Nanobody mutants against the proteic killer suppression protein

Target, proteic killer suppression protein: MEIVFKNQELEDIFRTGKETGKPRYGQVIVKAFVKTVIILKRAPNTMLLTKLRSLHFEALKHDLKGYHSVRVNDQYRLVFKVVKKGLKVRIMVETIEIYSLEDYH

Starting nanobody, numbered sequentially along the chain: EVQLLESGGGLVQPGGSLRLSCAASGFTVSNYRMSWVRQAPGKGPEWVSGIFPNPNVPYYAASVKGRFTISRDNSKNTLYLQMNSLRAEDTAVYYCARRRSLRDEGSYDPRGQGTLVTVSS

A model of the two together, with the target as the first chain:
Amino acid sequence: MEIVFKNQELEDIFRTGKETGKPRYGQVIVKAFVKTVIILKRAPNTMLLTKLRSLHFEALKHDLKGYHSVRVNDQYRLVFKVVKKGLKVRIMVETIEIYSLEDYH
Amino acid sequence: EVQLLESGGGLVQPGGSLRLSCAASGFTVSNYRMSWVRQAPGKGPEWVSGIFPNPNVPYYAASVKGRFTISRDNSKNTLYLQMNSLRAEDTAVYYCARRRSLRDEGSYDPRGQGTLVTVSS
């Protein structure tokens, strides 16, 4: 799927594999985050994500209604929105808009 | 010690405007998803607006979209809610809240004491 970052810090981490300035997540989480984004990038659609049980792909509720999450590790989840592209021929094209990396617990 | 201090509430006529502030200490507001929540007399809490960390991407409840604007000033560690076109149904105590984790959807840690907004002719 196409990946669009709505979060500049996370985009920079994905592109470089490193945090700049004060570390917020640490190297272990950063590596897991990068791996998770690659999985999303390689997946053809969100239906595949539902089959990958280790991802714990979930629709969020309440104030995050319309957003989704996947597991990065036991502590963090990646928060994103699924946006369908309005292509005349291929209306099933899905884009992942990444918003935040948040503590699950 | 984490603290949140809401201010800027008051009495205003329908169609009027108010700007709420939330001064934070003990944490950096730009590192967290922050929210405004309101509670009208005799009703349960209602989520109003949130803002994602970096970049400051806002999102809103349908009831306030187009009328309210959430923002933050990272240099002052302060969250804001600009409320325009106020209506009687906007009357409530308004709280700011830090969203620490995804599992804390119904529990805010911390939240402030709130600031009362009364919209009345």
């Amino acid at each position: 799927m196409e990946i669009v970052f709505k979060n500049q810090e996370l985009e920079d981490i994905f592109r470089t594999g490193k945090e700049t300035g004060k570390p917020r997540y640490g190297q272990v989480i950063v590596k897991a985050f990068v791996k998770t984004v690659i999985i999303l990038k390689r997946a053809p659609n969100t239906m595949l994500l539902t089959k990958l049980r280790s991802l714990h792909f979930e629709a969020l509720k309440h104030d995050l209604k319309g957003y989704h999450s996947v597991r990065v590790n036991d502590q963090y989840r990646l928060v994103f929105k699924v946006v369908k592209k309005g292509l005349k021929v291929r209306i099933m094209v899905e884009t992942i808009e990444i918003y935040s990396l948040e503590d699950y617990h | 010690e984490v603290q949140l201090l809401e201010s800027g509430g008051g009495l205003v006529q329908p169609g009027g405007s108010l700007r709420l502030s939330c001064a934070a200490s003990g944490f950096t507001v730009s590192n967290y998803r922050m929210s405004w929540v309101r509670q009208a007399p005799g009703k349960g809490p209602e989520w109003v607006s949130g803002i994602f960390p970096n970049p400051n991407v806002p999102y809103y409840a349908a009831s306030v979209k187009g009328r309210f604007t959430i923002s933050r000033d990272n240099s002052k560690n302060t969250l804001y809610l600009q409320m325009n076109s106020l209506r009687a149904e906007d009357t409530a105590v308004y709280y700011c809240a830090r969203r620490r984790s995804l599992r804390d959807e119904g529990s805010y840690d911390p939240r402030g004491q709130g600031t009362l907004v009364t919209v009345s002719s």

Every structure and binding outcome below comes from prediction, not measurement.

1. S30H/N54D/R103Y alters all three binding loops. Binder Ser30 grazes target Arg24, Asn54 makes a backbone hydrogen bond to target Asn7, and Arg103 pairs backbones with target Tyr104 while touching target His105. Relative to the starting design, the first incumbent, the mutant lowers predicted affinity. Asp54 keeps its bond, but Tyr103 trades the backbone pairing for hydrogen bonds to target Glu58 and Arg77, possibly a poor exchange.

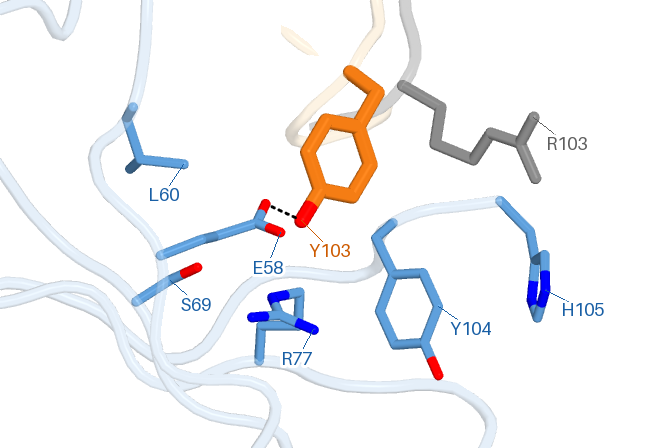
R103Y beside target Glu58, Arg77 and Tyr104, with the old side chain gray, the new one orange and target residues blue. Dashes in these pictures mark polar contacts in a single prediction; the text counts only contacts that most of the models share.

2. R33D/S35D/P55I replaces Arg33, which forms salt bridges with target Asp63 and Glu102, along with Ser35, near target Asp63, and Pro55, against target Lys6 and Asn7. In the prediction, these mutations seem to hurt binding severely. No reliable pose emerges, so the new contacts are unknown. Two added carboxylates facing an acidic patch probably turn attraction into repulsion.

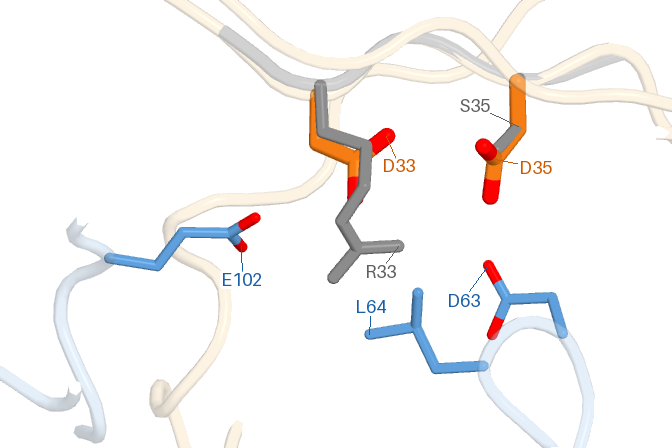
R33D/S35D, laid onto the incumbent's pose, with target Asp63, Leu64 and Glu102.

3. Y59R/R103F changes Tyr59 in CDR2, which rests on target Asp63 and Leu64, and Arg103 in CDR3, the partner of target Tyr104. If the binder acquires both, the complex is expected to be much less stable. Arg59 bonds to the backbone of target Asp63, and Phe103 lies against target Glu58 and Arg77. Binder positions 102 and 103 both lose their backbone pairing, which may loosen CDR3.

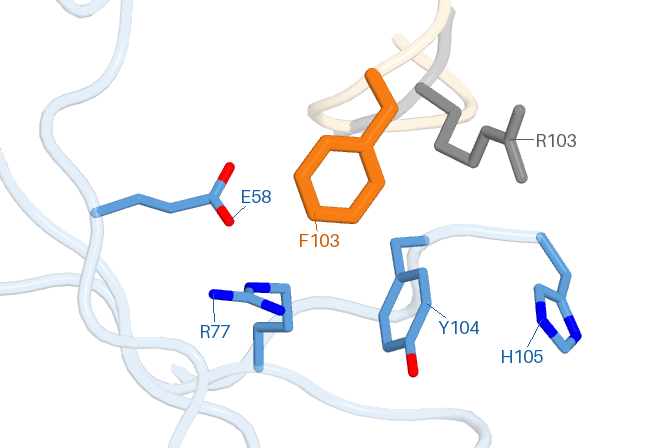
R103F with target Glu58, Arg77, Tyr104 and His105.

4. S35N/F52L/L102I affects framework Ser35, near target Asp63; Phe52, against target Leu64, Tyr67 and Tyr99; and Leu102, against target Arg77, Val79, Glu102 and Tyr104. Adding these mutations is predicted to weaken binding. Asn35 gains a hydrogen bond to target Asp63, but Leu52 retains only target Tyr99 and Ile102 loses target Val79. Poorer hydrophobic packing likely outweighs the new bond.

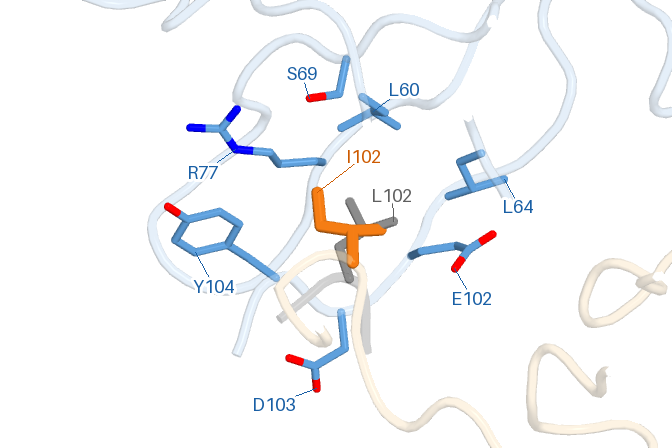
L102I with target Arg77, Glu102, Asp103 and Tyr104.

5. N31W/V57H replaces Asn31 in CDR1, hydrogen-bonded to target Arg24, and Val57 in CDR2, which touches target Tyr99. The substitutions are about neutral for predicted affinity, and the incumbent stays. Trp31 keeps the backbone bond but loses the side-chain one, while His57 adds a bond to the backbone of target Lys6. Gain and loss may cancel.

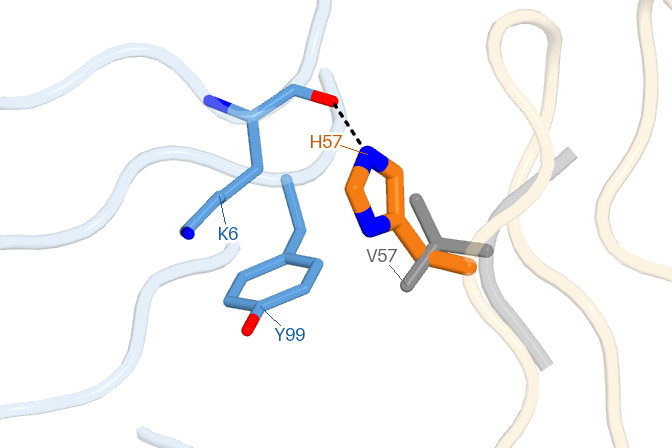
V57H with target Lys6 and Tyr99.

6. P55N/Y59A changes two CDR2 residues: Pro55, against target Lys6 and Asn7, and Tyr59, against target Asp63 and Leu64. As modelled, this mutant binds more weakly than the incumbent. Asn55 touches only target Asn7, and Ala59 scarcely reaches target Tyr67. Removing the aromatic ring from the interface is a plausible cause, though the mutations are not separated.

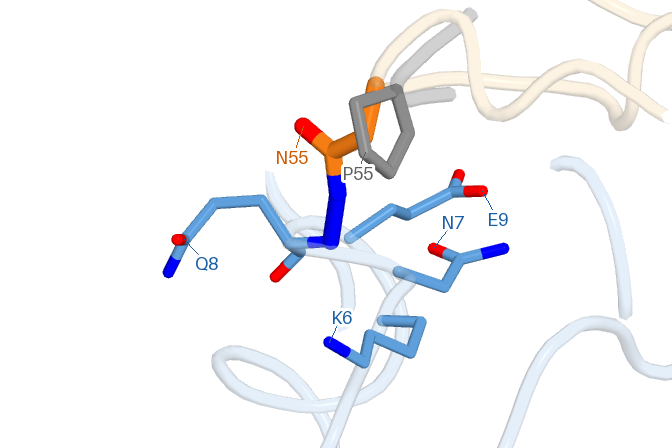
P55N with target Lys6, Asn7, Gln8 and Glu9.

7. F52L/S101N replaces Phe52, set among target Leu64, Tyr67 and Tyr99, and Ser101 in CDR3, beside target His105. Against the incumbent, the pair lowers computed affinity. Asn101 adds a bond to the backbone of target His105, but Leu52 falls short of target Leu64. Both F52L mutants lose that contact, suggesting that the larger ring fills this hydrophobic patch better.

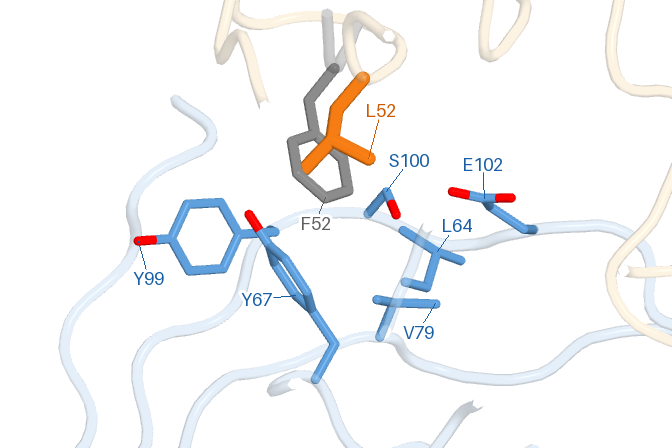
F52L with target Leu64, Tyr67 and Tyr99.

8. S30N/N54H changes Ser30, at the fringe of target Arg24, and Asn54, with its backbone bond to target Asn7. The pair seems to help predicted binding, and the mutant becomes the incumbent. His54 pairs backbones with target Gln8 and leans on target Glu9, while Asn30 makes no lasting contact. The altered fit of CDR2 is the likelier explanation.

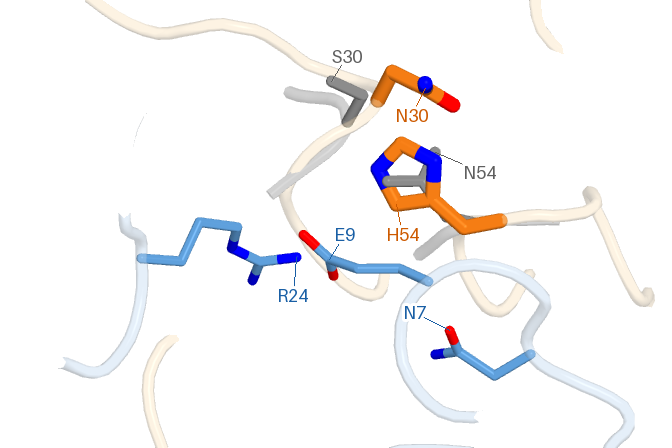
S30N/N54H with target Asn7, Glu9 and Arg24.

9. H54G/E105P/G106D replaces His54, which contacts target Gln8 and Glu9, and two CDR3 residues. Glu105 touches target Leu60 and His62 close to target Asp63, and Gly106 brushes target His62. With these mutations the complex is expected to be more stable, and all three are carried forward. Gly54 makes little contact, Pro105 rests on target His62, and Asp106 hydrogen-bonds to the same histidine. Relief of repulsion between Glu105 and target Asp63 may contribute.

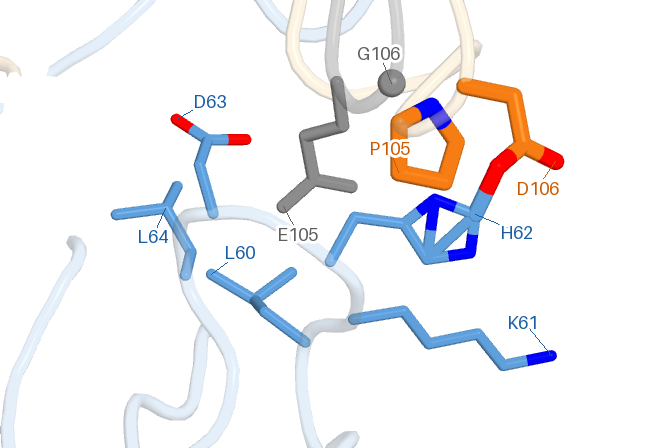
E105P/G106D with target Leu60, His62 and Asp63.

10. R33G/R103T removes two arginines: Arg33, bridging target Asp63 and Glu102, and Arg103, bonded to target Tyr104 and His105. Adding the pair should make modelled binding weaker. Neither replacement makes more than marginal contact. Binder Arg99 picks up a salt bridge to target Glu102, apparently too little to offset the lost bridges and CDR3 backbone bonds.

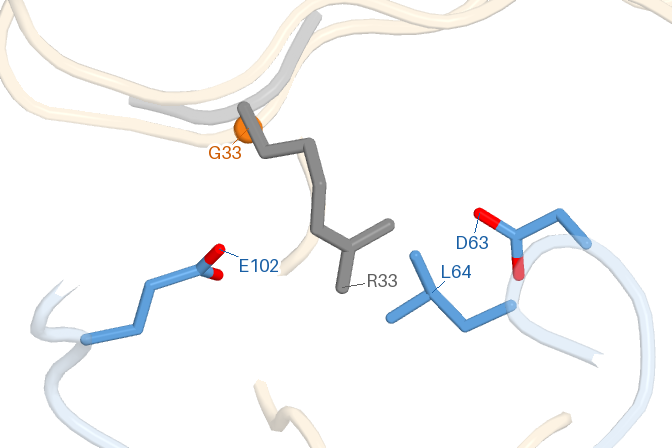
R33G with target Asp63, Leu64 and Glu102.

11. G54N/L102R changes Gly54, which skims target Glu9 and Arg24, and Leu102, which nestles against target Val79, Glu102 and Tyr104 and pairs with the target backbone. The substitutions sharply reduce predicted affinity. Asn54 regains its bond to target Asn7, but Arg102 only grazes target Leu60 and Tyr104. A long, charged side chain probably cannot occupy the leucine's partly hydrophobic site, although reverting position 54 may also cost something.

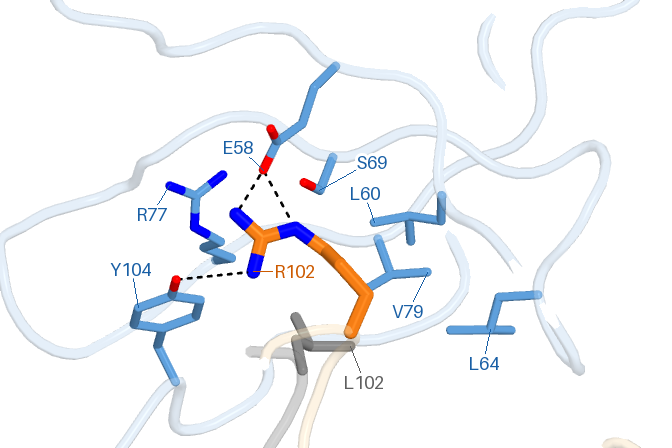
L102R with target Leu60, Arg77, Val79 and Tyr104.

12. P55Y/R103M replaces Pro55, now against target Asn7 and Glu9, and Arg103, bonded to target Tyr104 and His105. This mutant is computed to bind more weakly than the incumbent. Tyr55 spreads across target Phe5 to Gln8 and bonds to target Glu11. However, Leu102 and Met103 lose their backbone bonds to target Tyr104, which may matter more than the added surface.

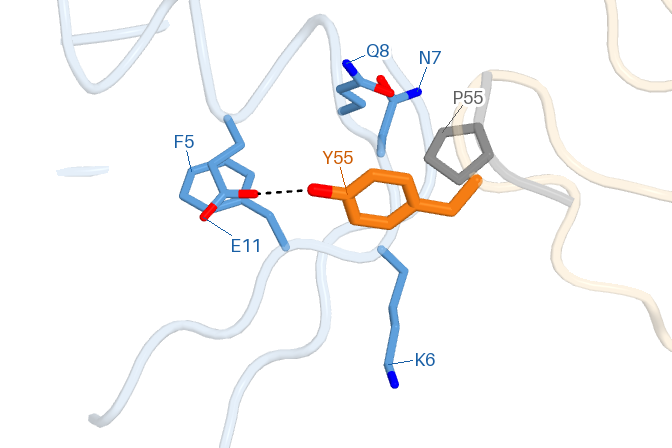
P55Y, with the incumbent laid onto the mutant's pose, beside target Phe5 to Gln8 and Glu11.

13. R103K/P105K puts lysines in place of Arg103, paired with target Tyr104, and Pro105, against target His62. Predicted affinity stays near baseline, and the incumbent is retained. Lys103 preserves the backbone pairing, suggesting that another long, basic residue can serve here. Lys105 and Asp106 both disengage from target His62, so those contacts appear dispensable.

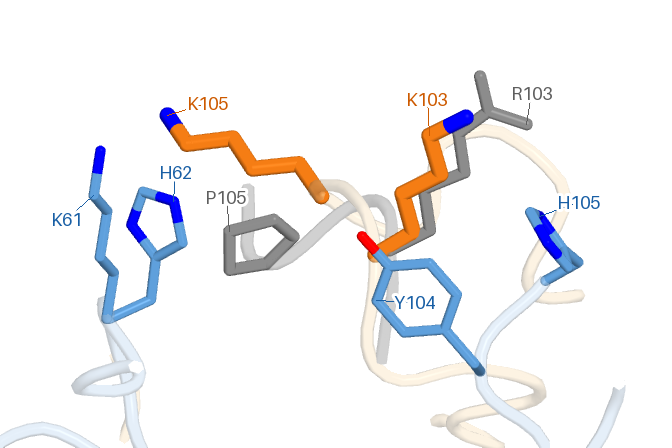
R103K/P105K with target Lys61, His62, Tyr104 and His105.

14. N30Y/S101V/Y108N changes Asn30, which now has a backbone bond to target Arg24; Ser101, bonded to target His105; and Tyr108, which lacks a persistent contact. The set seems not to matter for predicted binding and is not kept. Tyr30 bonds to target Glu9, and Val101 meets target Leu60, Glu102 and Tyr104. These gains may balance the loss of both CDR3 backbone bonds to target Tyr104.

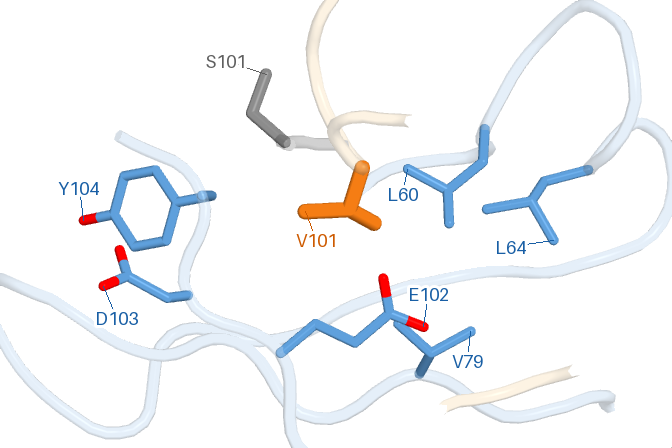
S101V, with the incumbent laid onto the mutant's pose, beside target Leu60, Glu102 and Tyr104.

15. P55S/P58G replaces two CDR2 prolines: Pro55, against target Asn7 and Glu9, and Pro58, with no stable target contact. With both mutations the complex is predicted to be more stable, and the mutant becomes the incumbent. Ser55 touches only target Asn7 and Gly58 remains unengaged, so their own contacts do not explain the gain. A freer loop may let the binder settle, since Pro53 and Asn31 gain backbone bonds to target Asn7 and Arg24, respectively.

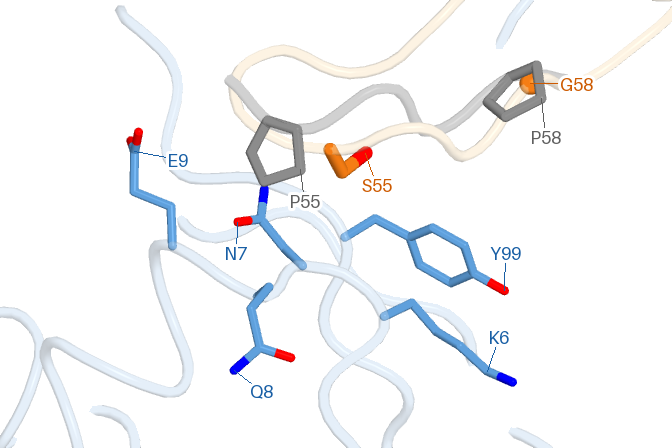
P55S/P58G with target Lys6, Asn7, Glu9 and Tyr99.

16. R33N/P105Y changes Arg33, salt-bridged to target Asp63 and Glu102, and Pro105, on target His62. Adding these mutations is expected to weaken binding. Asn33 keeps a hydrogen bond to target Glu102, Tyr105 covers target Lys61 and His62, and CDR3 loses its backbone bonds to target Tyr104. A neutral amide probably cannot replace the arginine's charge.

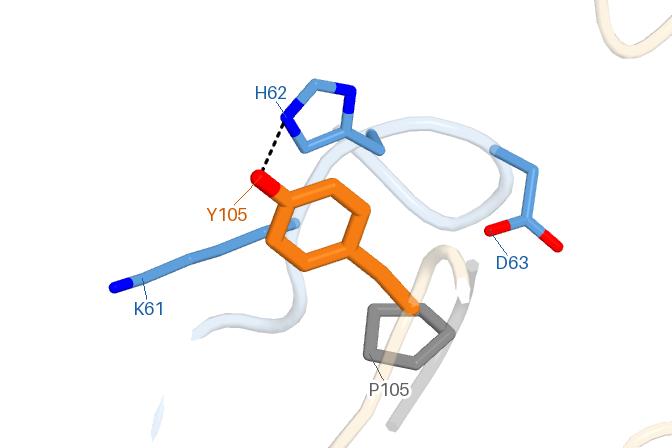
P105Y with target Lys61, His62 and Asp63.

The best design is mutant 15, which carries S30N/N54G/P55S/P58G/E105P/G106D relative to the start. Its interface is confidently modelled, and its predicted binding is far better than the starting design's.

Its sequence: EVQLLESGGGLVQPGGSLRLSCAASGFTVNNYRMSWVRQAPGKGPEWVSGIFPGSNVGYYAASVKGRFTISRDNSKNTLYLQMNSLRAEDTAVYYCARRRSLRDPDSYDPRGQGTLVTVSS

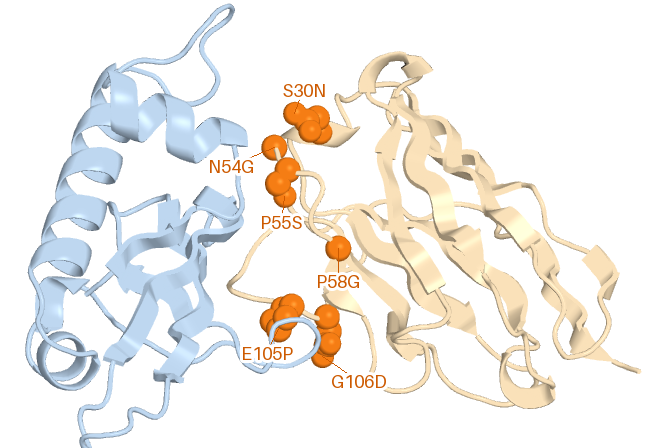
The final complex, with the target pale blue, the binder pale orange and side chains that differ from the start as orange spheres.

The predictions favor positive charge facing the target's acidic patch: binder Arg33 bridges target Asp63 and Glu102, and binder Arg99 adds another bridge to target Asp63. Around these charges they favor aromatic residues at binder positions 52 and 59, which together cover target Leu64, Tyr67 and Tyr99, with framework Trp47 against target Asp63. In CDR3 they favor leucine at 102, against target Val79, and arginine or lysine at 103, with the loop's backbone paired to target Asp103 and Tyr104. CDR2 fares best with small residues at 54, 55 and 58, while binder positions 30, 31 and 57 appear tolerant.

The predictions disfavor acidic residues close to target Asp63, loss of charge at binder position 33, loss of the rings at 52 and 59, arginine at 102 and uncharged replacements at 103. Because every mutant combines several mutations, each single-position preference remains an inference.